# Nanobody mutations against a bacterial DUF2442 domain-containing protein

Target, a DUF2442 domain-containing protein: MLHEIVRVSALPKYRLKIEFRDGVSGTIDLSGELYGEVFRPLRDEAFFRQVKVDEFGAVAWPNGADLAPDALYAEITGAALPRRQPEPGSQEGPAPRR

Starting nanobody binder, numbered sequentially along the chain: QVQLVESGGGLVQAGGSLTLSCVASGRTSSIYGTGWFRQAPGKEREFVAAIRSDGDYTNYADSVKGRFTISRDDAKNTVYLQMNSLKPEETAVYYCAAKVISLYGRFSQSPLYWGQGTQVTVSS

Computed backbone of the complex, before any changes:
């Protein structure tokens, strides 16, 4: 069952506060993940603060970067993610550190 | 690649009802959610309603809550918008849009794909 996010707030140092409909909430630290063409623009603090819950219930920025609610919920609660496989030929996998 | 085709638009009297359909084809398993937007002449496109592919999340613009219902039929790759108690100001082209998400979780863009639109005209 997919978890609904009711609020997202940008915090200093590239963090997000996430609140779910079921009362779960937590903080997500993105500071180590802002690289590559899609996420590098989020390093601009003013742009980072433009995050919102979009019309489809995802955490998204104006350039189309987004975060899936189930991934955020699992990170905050420690729950296992549903299994998914990357599309063939994609270069976007687990984020490298740097 | 996802293609979307809207249907069900037409002319209806104020207070009447219409059902719009959006049929998806192509890589439909990649669709995260499907929604309806509308654009009246000279106005910006505005959100109407959205539903996620798992069926657990629906979202409505405040102006349509209680009157419009979004639903889906996964076997037909179709999303429906039931519009009741229509008002003349809801005259617009209605567009279906699908949000496609990467299977990687949170490190990829999730673009929107748009249909061509269907005209809804609500007469007084």
């Amino acid at each position: 069952m997919l978890h609904e996010i009711v609020r997202v707030s940008a915090l200093p140092k590239y963090r997000l506060k996430i609140e779910f409909r079921d009362g779960v909430s937590g903080t997500i630290d993105l500071s180590g993940e802002l690289y590559g063409e899609v996420f590098r623009p989020l390093r601009d603090e003013a742009f980072f603060r433009q995050v919102k819950v979009d019309e489809f219930g995802a955490v998204a920025w104006p350039n189309g970067a987004d975060l899936a609610p189930d991934a955020l919920y699992a990170e905050i609660t420690g729950a296992a993610l549903p299994r998914r496989q990357p599309e063939p030929g994609s270069q976007e996998g687990p984020a490298p550190r740097r | 690649q996802v293609q979307l085709v809207e249907s069900g638009g037409g002319l209806v009297q104020a207070g009447g009802s219409l059902t719009l359909s959006c049929v998806a084809s192509g890589r439909t398993s990649s669709i995260y959610g499907t929604g309806w937007f509308r654009q009246a002449p000279g106005k910006e496109r505005e959100f109407v309603a959205a539903i996620r592919s798992d069926g657990d999340y629906t979202n409505y613009a405040d102006s349509v809550k209680g009157r419009f219902t979004i639903s889906r039929d996964d076997a037909k790759n179709t999303v429906y918008l039931q519009m009741n108690s229509l008002k003349p100001e809801e005259t617009a082209v209605y567009y279906c849009a699908a949000k496609v998400i990467s299977l990687y979780g949170r490190f990829s863009q999730s673009p929107l794909y748009w249909g061509q639109g269907t005209q809804v005209t609500v007469s007084s």

All structures and effects on binding below were computed, and none has been tested experimentally.

## Design 1: p.Leu103Arg

Leu103, in the binder's CDR3, rested against target Arg84. Binding was modelled for p.Leu103Arg, which neither helped nor hurt, and the starting nanobody remained the working design. Arg103 lay against target Glu87, and binder Arg106 gained a backbone hydrogen bond with target Ala68, without evident net benefit.

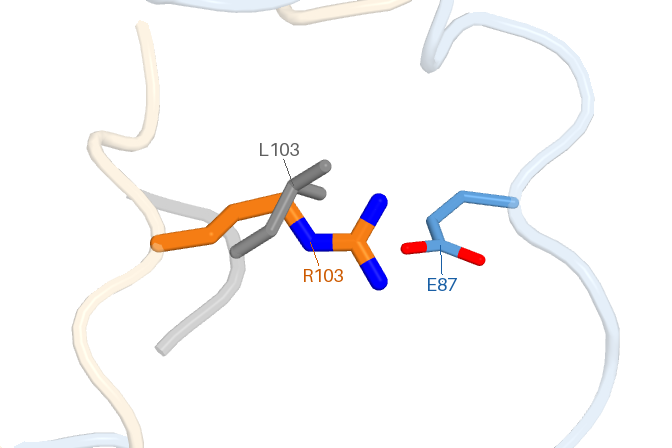
p.Leu103Arg near target Glu87, with the old binder laid onto the new pose (old side chain gray, new orange, target residues blue). In every panel, a dashed line is a polar contact in that particular model; only those that persist from model to model count as bonds in the text.

## Design 2: p.Gly35Arg and p.Arg106Gly

Binder Gly35 grazed target Phe56, while binder Arg106 formed salt bridges with target Glu33 and Glu75 and contacted Leu67. The double mutant was predicted to be a far weaker hit than the working design and was dropped. It could not be placed reliably on the target. Lost charge pairing, crowding near Phe56 or both could have been responsible.

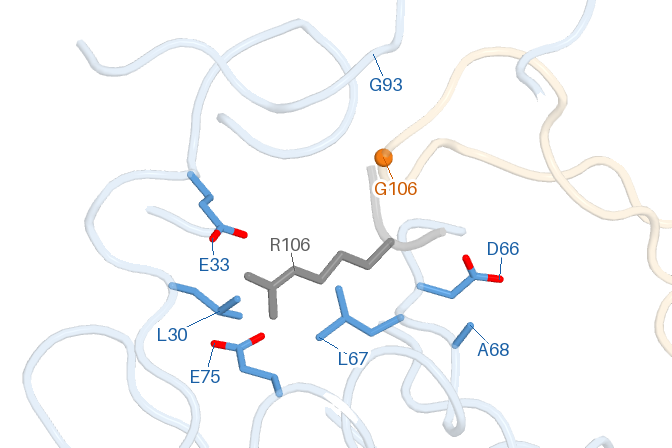
p.Arg106Gly laid onto the earlier pose, with target Glu33, Leu67 and Glu75 among the residues drawn.

## Design 3: p.Asn59Asp

Asn59, in the binder's CDR2, hydrogen-bonded to the backbone of target Glu55. With p.Asn59Asp applied, contact with the target was expected to weaken, so asparagine stayed. No dependable pose emerged. Aspartate lacks the amide's hydrogen-bond donor and would have brought negative charge beside a glutamate, either of which might explain the loss.

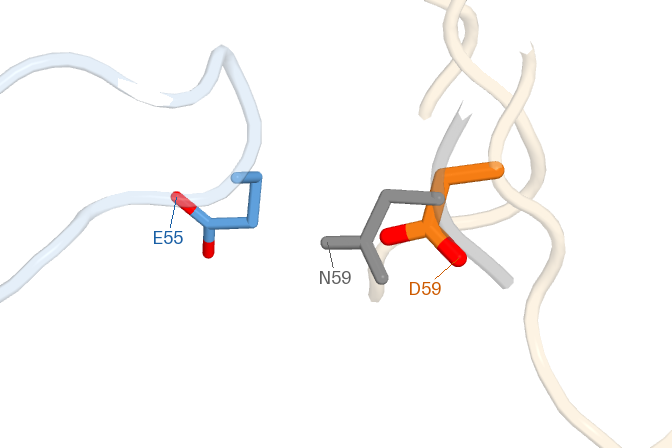
p.Asn59Asp beside target Glu55.

## Design 4: p.Asp56Thr

Binder Asp56 only brushed target Leu2. Modelled binding was essentially unchanged by p.Asp56Thr, and the mutation was not kept. Threonine sat more fully against Leu2, but this peripheral contact apparently mattered little.

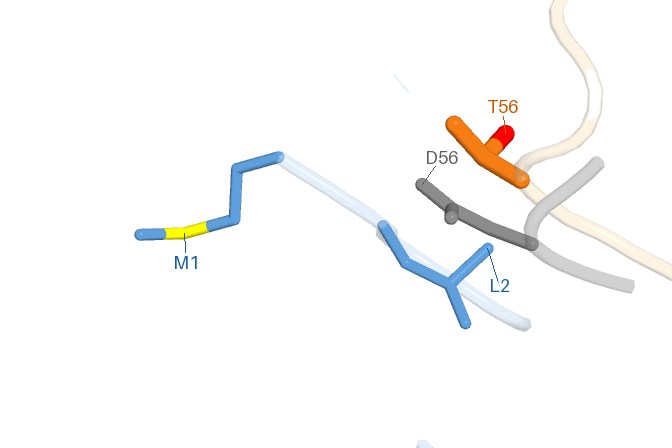
p.Asp56Thr with target Met1 and Leu2.

## Design 5: p.Leu103Arg and p.Pro111Thr

Binder Leu103 contacted target Arg84, and binder Pro111 had no consistent partner. The pair gave a stronger predicted hit and became the working design.

Arg103 skimmed target Ala68 and Pro86, while Thr111 stayed off the target. Binder Ser110 gained a hydrogen bond to the backbone of target Gly64, and binder Phe37 lost touch with target Phe56. Because p.Leu103Arg alone had been neutral, the gain probably required Thr111, perhaps because removing proline let the neighbouring backbone adjust.

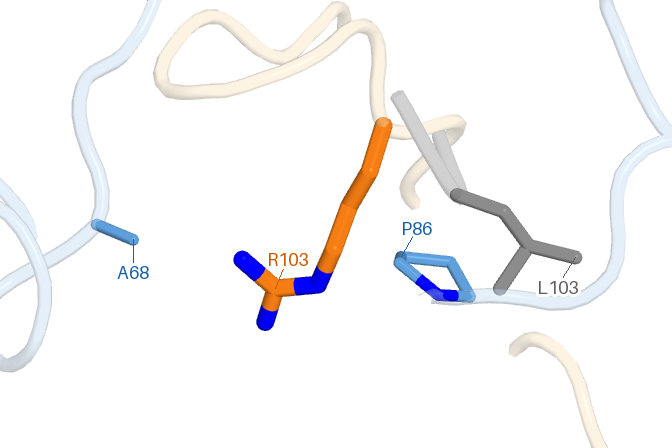
p.Leu103Arg with target Ala68 and Pro86, the old binder laid onto the new pose.

## Design 6: p.Tyr32Gly

Tyr32, in the binder's CDR1, lay against target Phe56 and Ala58. With p.Tyr32Gly, binding was expected to strengthen, and the mutation was carried forward. Gly32 made no lasting contact, and the pose shifted. Removing the ring may have let the nanobody settle better, though the contacts alone did not explain the gain.

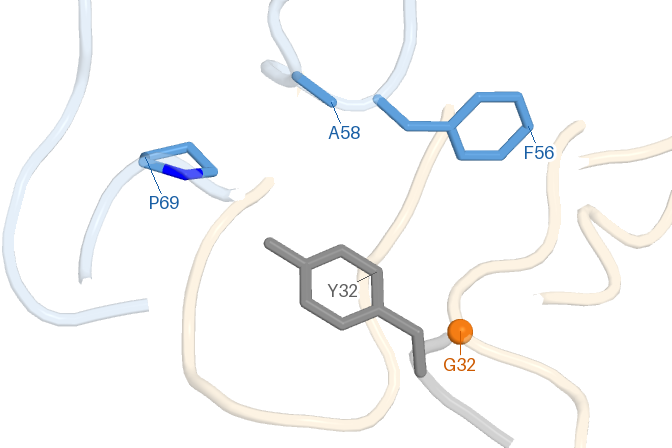
p.Tyr32Gly with target Phe56, Ala58 and Pro69.

## Design 7: p.Ile101Leu

Binder Ile101 had no regular contact with the target. Binding was computed for p.Ile101Leu, which helped and joined the working design. Leu101 only grazed target Asp66, but binder Tyr104 gained contact with target Phe39, and binder Ser110 with Asp66. Binder Asp54 also approached the like-charged target Asp70. The benefit seemed indirect, possibly because leucine's different branching altered how CDR3 lay.

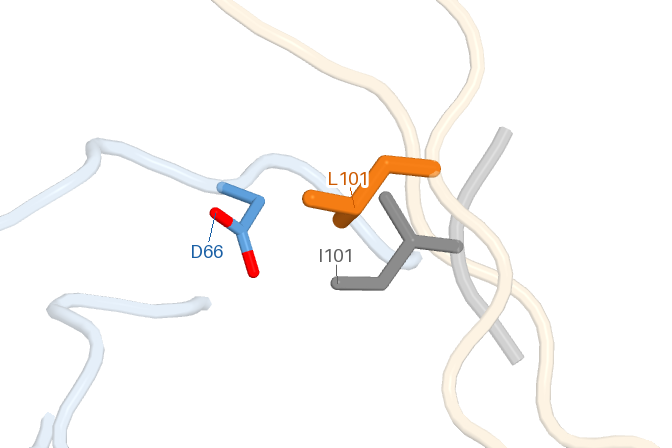
p.Ile101Leu near target Asp66.

## Design 8: p.Ser30Tyr and p.Gly33Leu

Binder Ser30 and Gly33 lightly touched target Glu87 and Phe56, respectively. This variant came out as a much weaker predicted hit and was discarded. Its placement on the target was uncertain. Both mutations added bulk to CDR1, and a side chain at position 33 may have crowded Phe56.

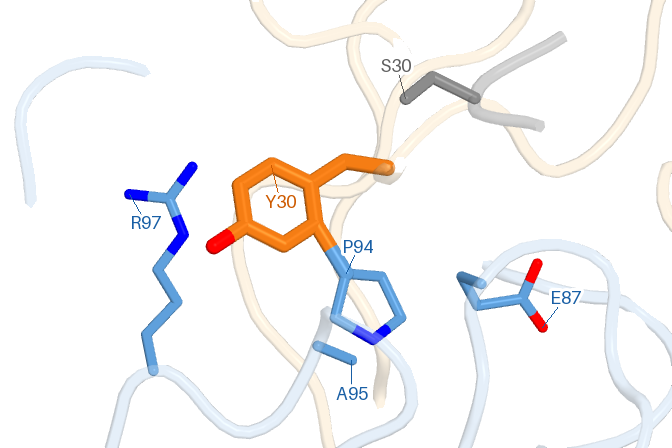
p.Ser30Tyr with target Glu87, Pro94, Ala95 and Arg97.

## Design 9: p.Gly33Phe and p.Gly105Leu

Binder Gly33 brushed target Phe56, and binder Gly105 brushed target Gly93. With both replaced, contact was expected to weaken sharply, so the glycines stayed. Modelling gave no trustworthy pose. Together with design 8, this suggested little room at position 33, although neither design changed it alone.

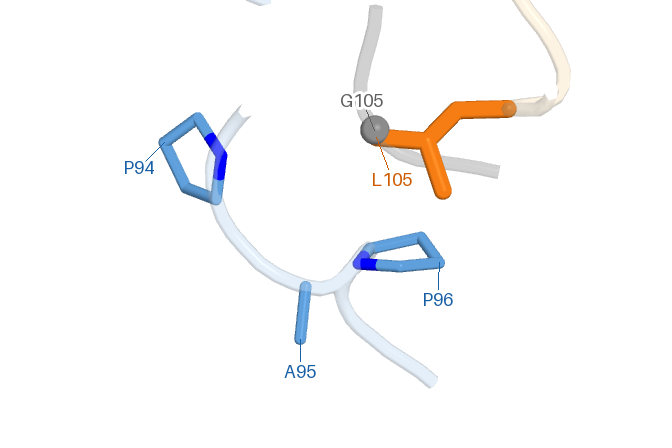
p.Gly105Leu laid onto the earlier pose, with target Pro94, Ala95 and Pro96.

## Design 10: p.Arg27Tyr and p.Leu101Asn

Binder Arg27 made marginal contact with target Gln91, as binder Leu101 did with target Asp66. The two mutations hurt predicted binding and were set aside. Tyr27 skimmed target Pro88 and Asn101 still grazed Asp66, but binder Tyr104 lost target Val38 and binder Ser110 lost its close fit against Asp66. A polar residue at 101 may have supported CDR3 less well, though Tyr27 could also have contributed.

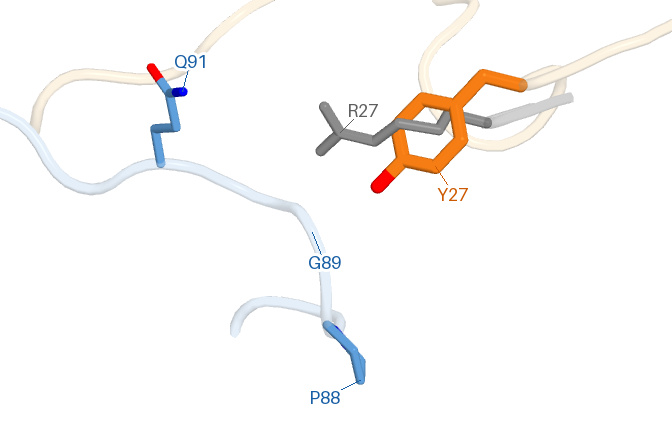
p.Arg27Tyr with target Pro88, Gly89 and Gln91.

## Design 11: p.Arg52Trp and p.Gly55Trp

Binder Arg52 lay against target Met1 and Phe56 and hydrogen-bonded to the Phe56 backbone, while binder Gly55 just reached Met1. The variant was modelled as a far weaker hit than the working design and was rejected.

Trp52 kept contact with Phe56 without the hydrogen bond, and Trp55 met target Leu2 and Pro69. The pose shifted and CDR3 contacts rearranged, with binder Tyr104 leaving target Val38 and meeting Pro96. The large rings probably could not fit the earlier arrangement.

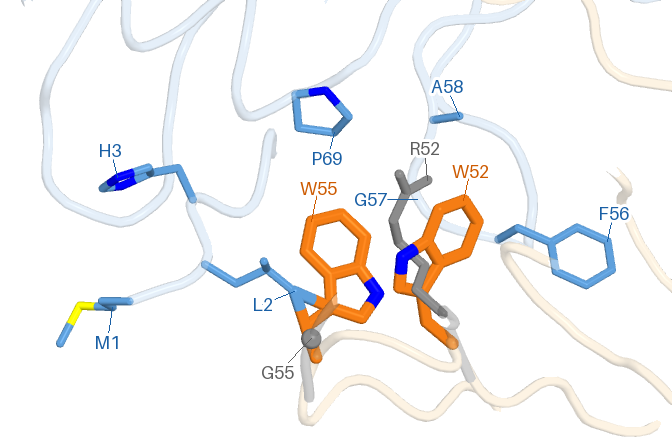
p.Arg52Trp and p.Gly55Trp with target residues including Met1, Leu2, Phe56 and Pro69.

## Design 12: p.Ser29His and p.Arg103Lys

Binder Ser29 grazed target Glu87, and binder Arg103 sat near the like-charged target Arg84. With these mutations, binding was expected to persist about unchanged, and neither was adopted. His29 and Lys103 had no stable partners, suggesting that both positions contributed little directly.

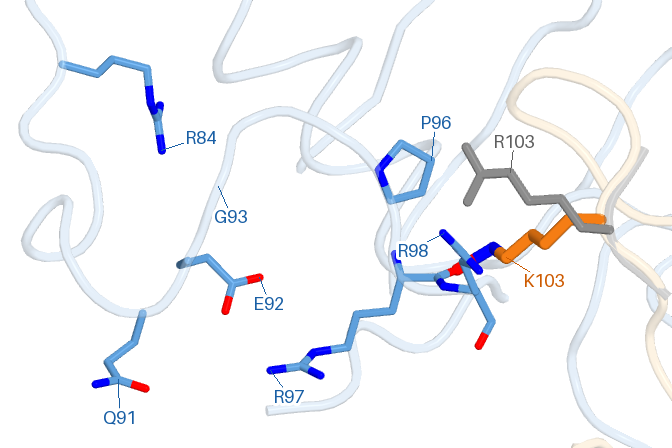
p.Arg103Lys with target residues including Arg84, Gln91 and Glu92.

## Design 13: p.Gly55Arg and p.Tyr104Gln

Binder Gly55 brushed target Met1. Binder Tyr104 rested on target Gly36, Val38 and Phe39 and hydrogen-bonded to the Glu37 backbone. Binding was modelled for the pair, which hurt it, and the working design stood.

Arg55 formed a salt bridge with target Asp70 and binder Ser108 met target Asp66, but Gln104 disengaged. Losing hydrophobic cover over Val38 and Phe39 plausibly outweighed those additions.

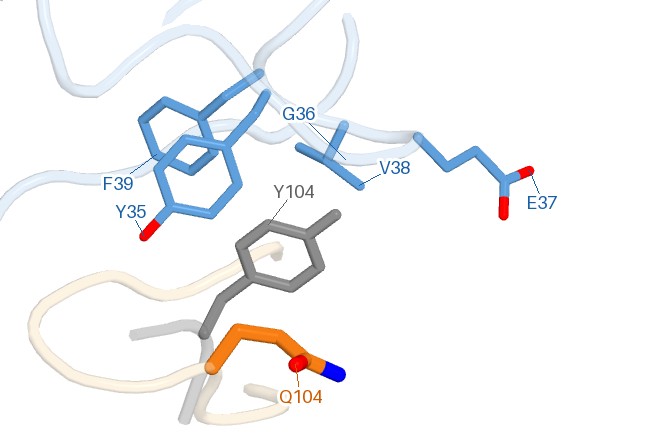
p.Tyr104Gln with target Tyr35 through Phe39.

## Design 14: p.Tyr104Leu and p.Phe107Trp

Binder Tyr104 contacted the target's Gly36 to Phe39 stretch, and binder Phe107 nestled among target Leu30, Glu33, Phe39 and Leu67. The double mutant was a stronger predicted hit and became the working design.

Leu104 held Val38 and Phe39 and reached target Gly93, giving up the hydrogen bond to Glu37. Trp107 kept the phenylalanine's partners, added target Ala71 and Leu72, and hydrogen-bonded to Glu33. An indole, with its larger surface and NH donor, seemed well suited to this hydrophobic site with an acidic edge, though the two mutations could not be credited separately.

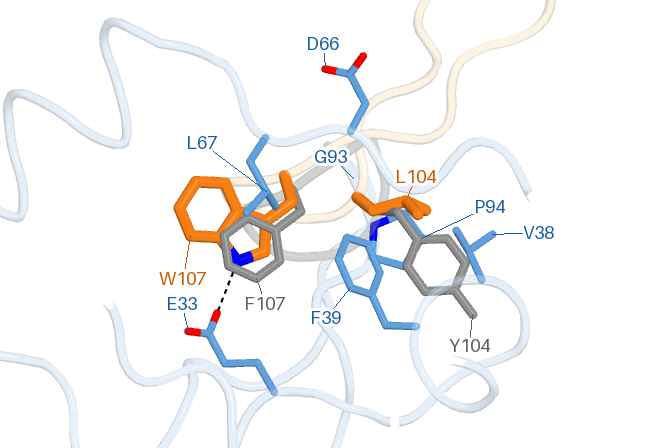
p.Tyr104Leu and p.Phe107Trp with target residues including Glu33, Val38, Phe39 and Leu67.

## Design 15: p.Tyr57Met and p.Ala97Gly

Binder Tyr57 spanned target Met1, Glu4, Phe56 and Gly57, while binder Ala97 grazed Phe56. With both mutations applied, contact was expected to weaken, and they were dropped.

Met57 retained only Glu4, and Gly97 still grazed Phe56. Binder Phe37 regained Phe56, but binder Arg52 lost target Met1 and binder Asp54 lost its hydrogen bonds to that residue. The flat tyrosine ring may have helped hold the target's N-terminus against CDR2.

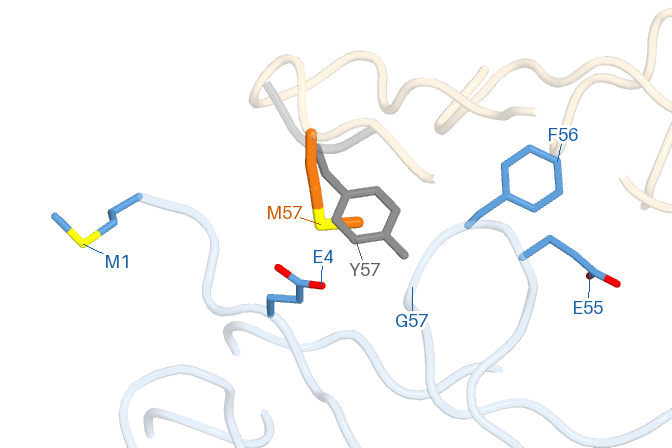
p.Tyr57Met with target Met1, Glu4, Glu55, Phe56 and Gly57.

## Design 16: p.Gly55Thr and p.Tyr57Asp

Binder Gly55 skimmed target Met1, which binder Tyr57 contacted along with Glu4, Phe56 and Gly57. These substitutions reduced predicted binding and were not kept.

Thr55 leaned on target Leu2, which Asp57 scarcely reached. Binder Arg52 lost its packing against Phe56, and binder Asp54 again lost its hydrogen bonds to Met1. That repetition pointed to the missing ring, and aspartate was probably also a poor neighbour for Glu4.

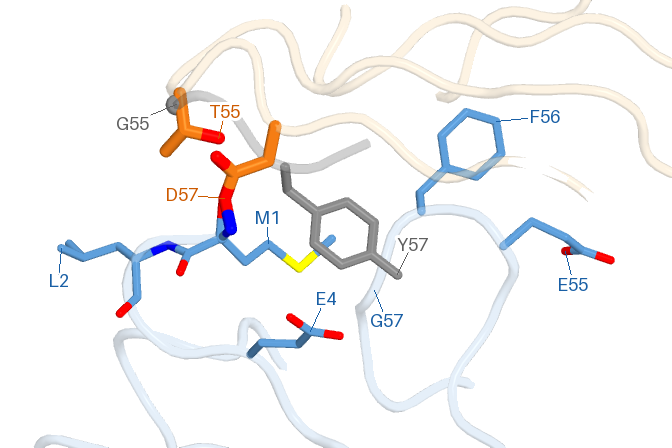
p.Gly55Thr and p.Tyr57Asp with target residues including Met1, Leu2, Glu4 and Phe56.

## Design 17: p.Ser30Asn and p.Ser102Arg

Neither binder Ser30 nor Ser102 consistently touched the target. The variant was computed to be a stronger hit and became the working design. Asn30 remained unengaged, and Arg102 only brushed target Val38. Extra positive charge might have suited this acidic surface, but the contacts offered no clear explanation.

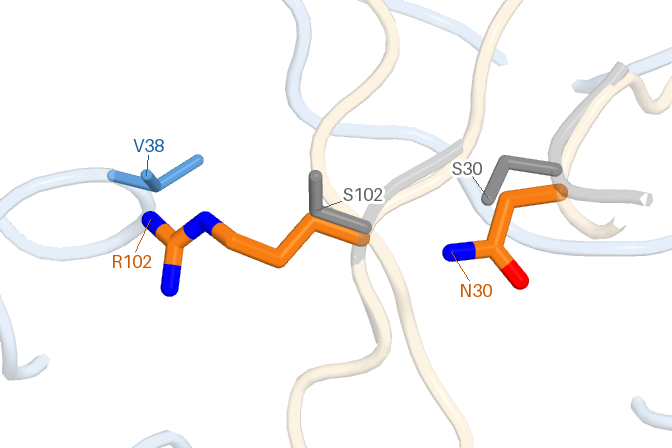
p.Ser30Asn and p.Ser102Arg, with target Val38.

## Design 18: p.Gly105Tyr and p.Arg106Ser

Binder Gly105 had no persistent partner, and binder Arg106 formed a salt bridge with target Glu75. With both mutated, binding was expected to weaken greatly, and the variant was rejected.

Tyr105 met target Leu81, while Ser106 merely grazed target Leu67 and Ala71. The pose shifted, and binder Asp54 lost its hold on target Met1. The broken salt bridge was a likely cause, consistent with design 2, though replacing glycine could also have distorted the loop.

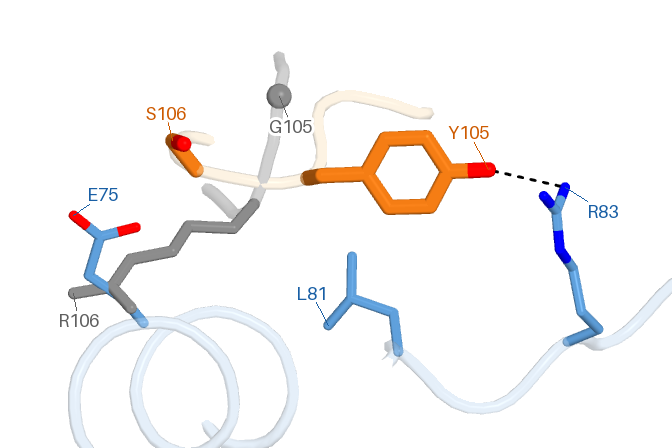
p.Gly105Tyr and p.Arg106Ser with target Glu75, Leu81 and Arg83, the old binder laid onto the new pose.

## Design 19: p.Leu104Phe

Binder Leu104 covered target Val38 and Phe39. Binding was modelled for p.Leu104Phe, which hurt it, so leucine stayed.

Phe104 kept only Phe39. Binder Trp107 gained target Leu34 but lost Ala71 and Leu72, and binder Ser110 lost its fit against target Asp66. Binder Arg106 met target Leu67, while binder Arg103 approached target Arg84. The rigid ring probably nudged Trp107 from its preferred seat.

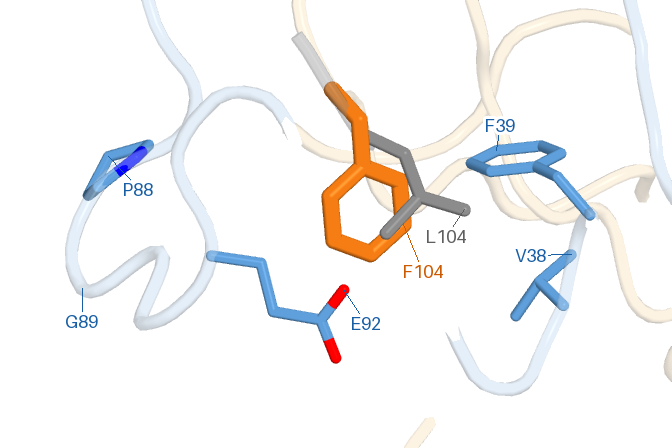
p.Leu104Phe with target residues including Val38 and Phe39.

## The final design

Design 17 was the overall best, with a confidently modelled interface and far better predicted binding than the starting nanobody. It carried p.Ser30Asn, p.Tyr32Gly, p.Ile101Leu, p.Ser102Arg, p.Leu103Arg, p.Tyr104Leu, p.Phe107Trp and p.Pro111Thr.

Final sequence: QVQLVESGGGLVQAGGSLTLSCVASGRTSNIGGTGWFRQAPGKEREFVAAIRSDGDYTNYADSVKGRFTISRDDAKNTVYLQMNSLKPEETAVYYCAAKVLRRLGRWSQSTLYWGQGTQVTVSS

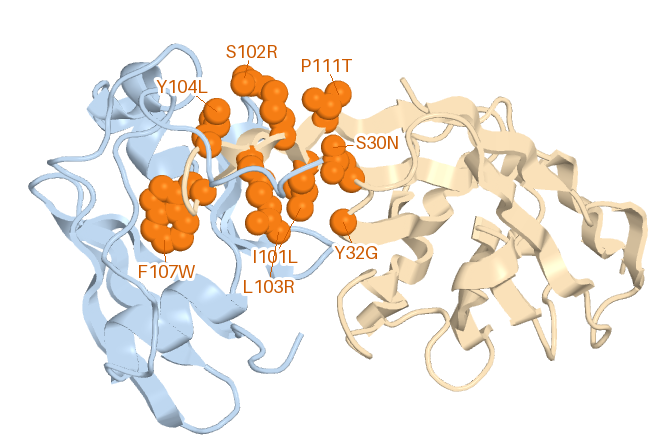
The whole final complex, with the target pale blue, the binder pale orange and side chains that differ from the start as orange spheres.

## What the predictions favored

The predictions favored a binder covering two hydrophobic regions. Target Phe56 was surrounded by binder Ala50, Arg52, Tyr57, Lys99 and Leu112, with the aromatic ring at 57 apparently helping binder Asp54 bond to target Met1. Around target Phe39, the preferred combination was tryptophan at binder position 107, reaching target Leu30, Leu67, Ala71 and Leu72, and leucine rather than phenylalanine at 104, covering target Val38.

The favored designs also matched the target's acids with basic side chains: binder Lys99 paired with target Asp54 and Asp66, and binder Arg106 with target Glu75. Binder Asn59 supplied a neutral amide for the target's Glu55 backbone, while binder Ser108 and Ser110 made backbone bonds with target Asp66 and Gly64. Glycine at binder position 32 and leucine at 101 helped despite little direct contact.

The clearest substitutions to avoid were aspartate at binder position 59 and, beside Trp107, phenylalanine at 104. Designs that enlarged binder Gly33, Gly35, Gly55 or Gly105, replaced Arg52, Tyr57 or Arg106, or put a polar amide at 101 or 104 were also disfavored, although each of those changes was tried only alongside another mutation.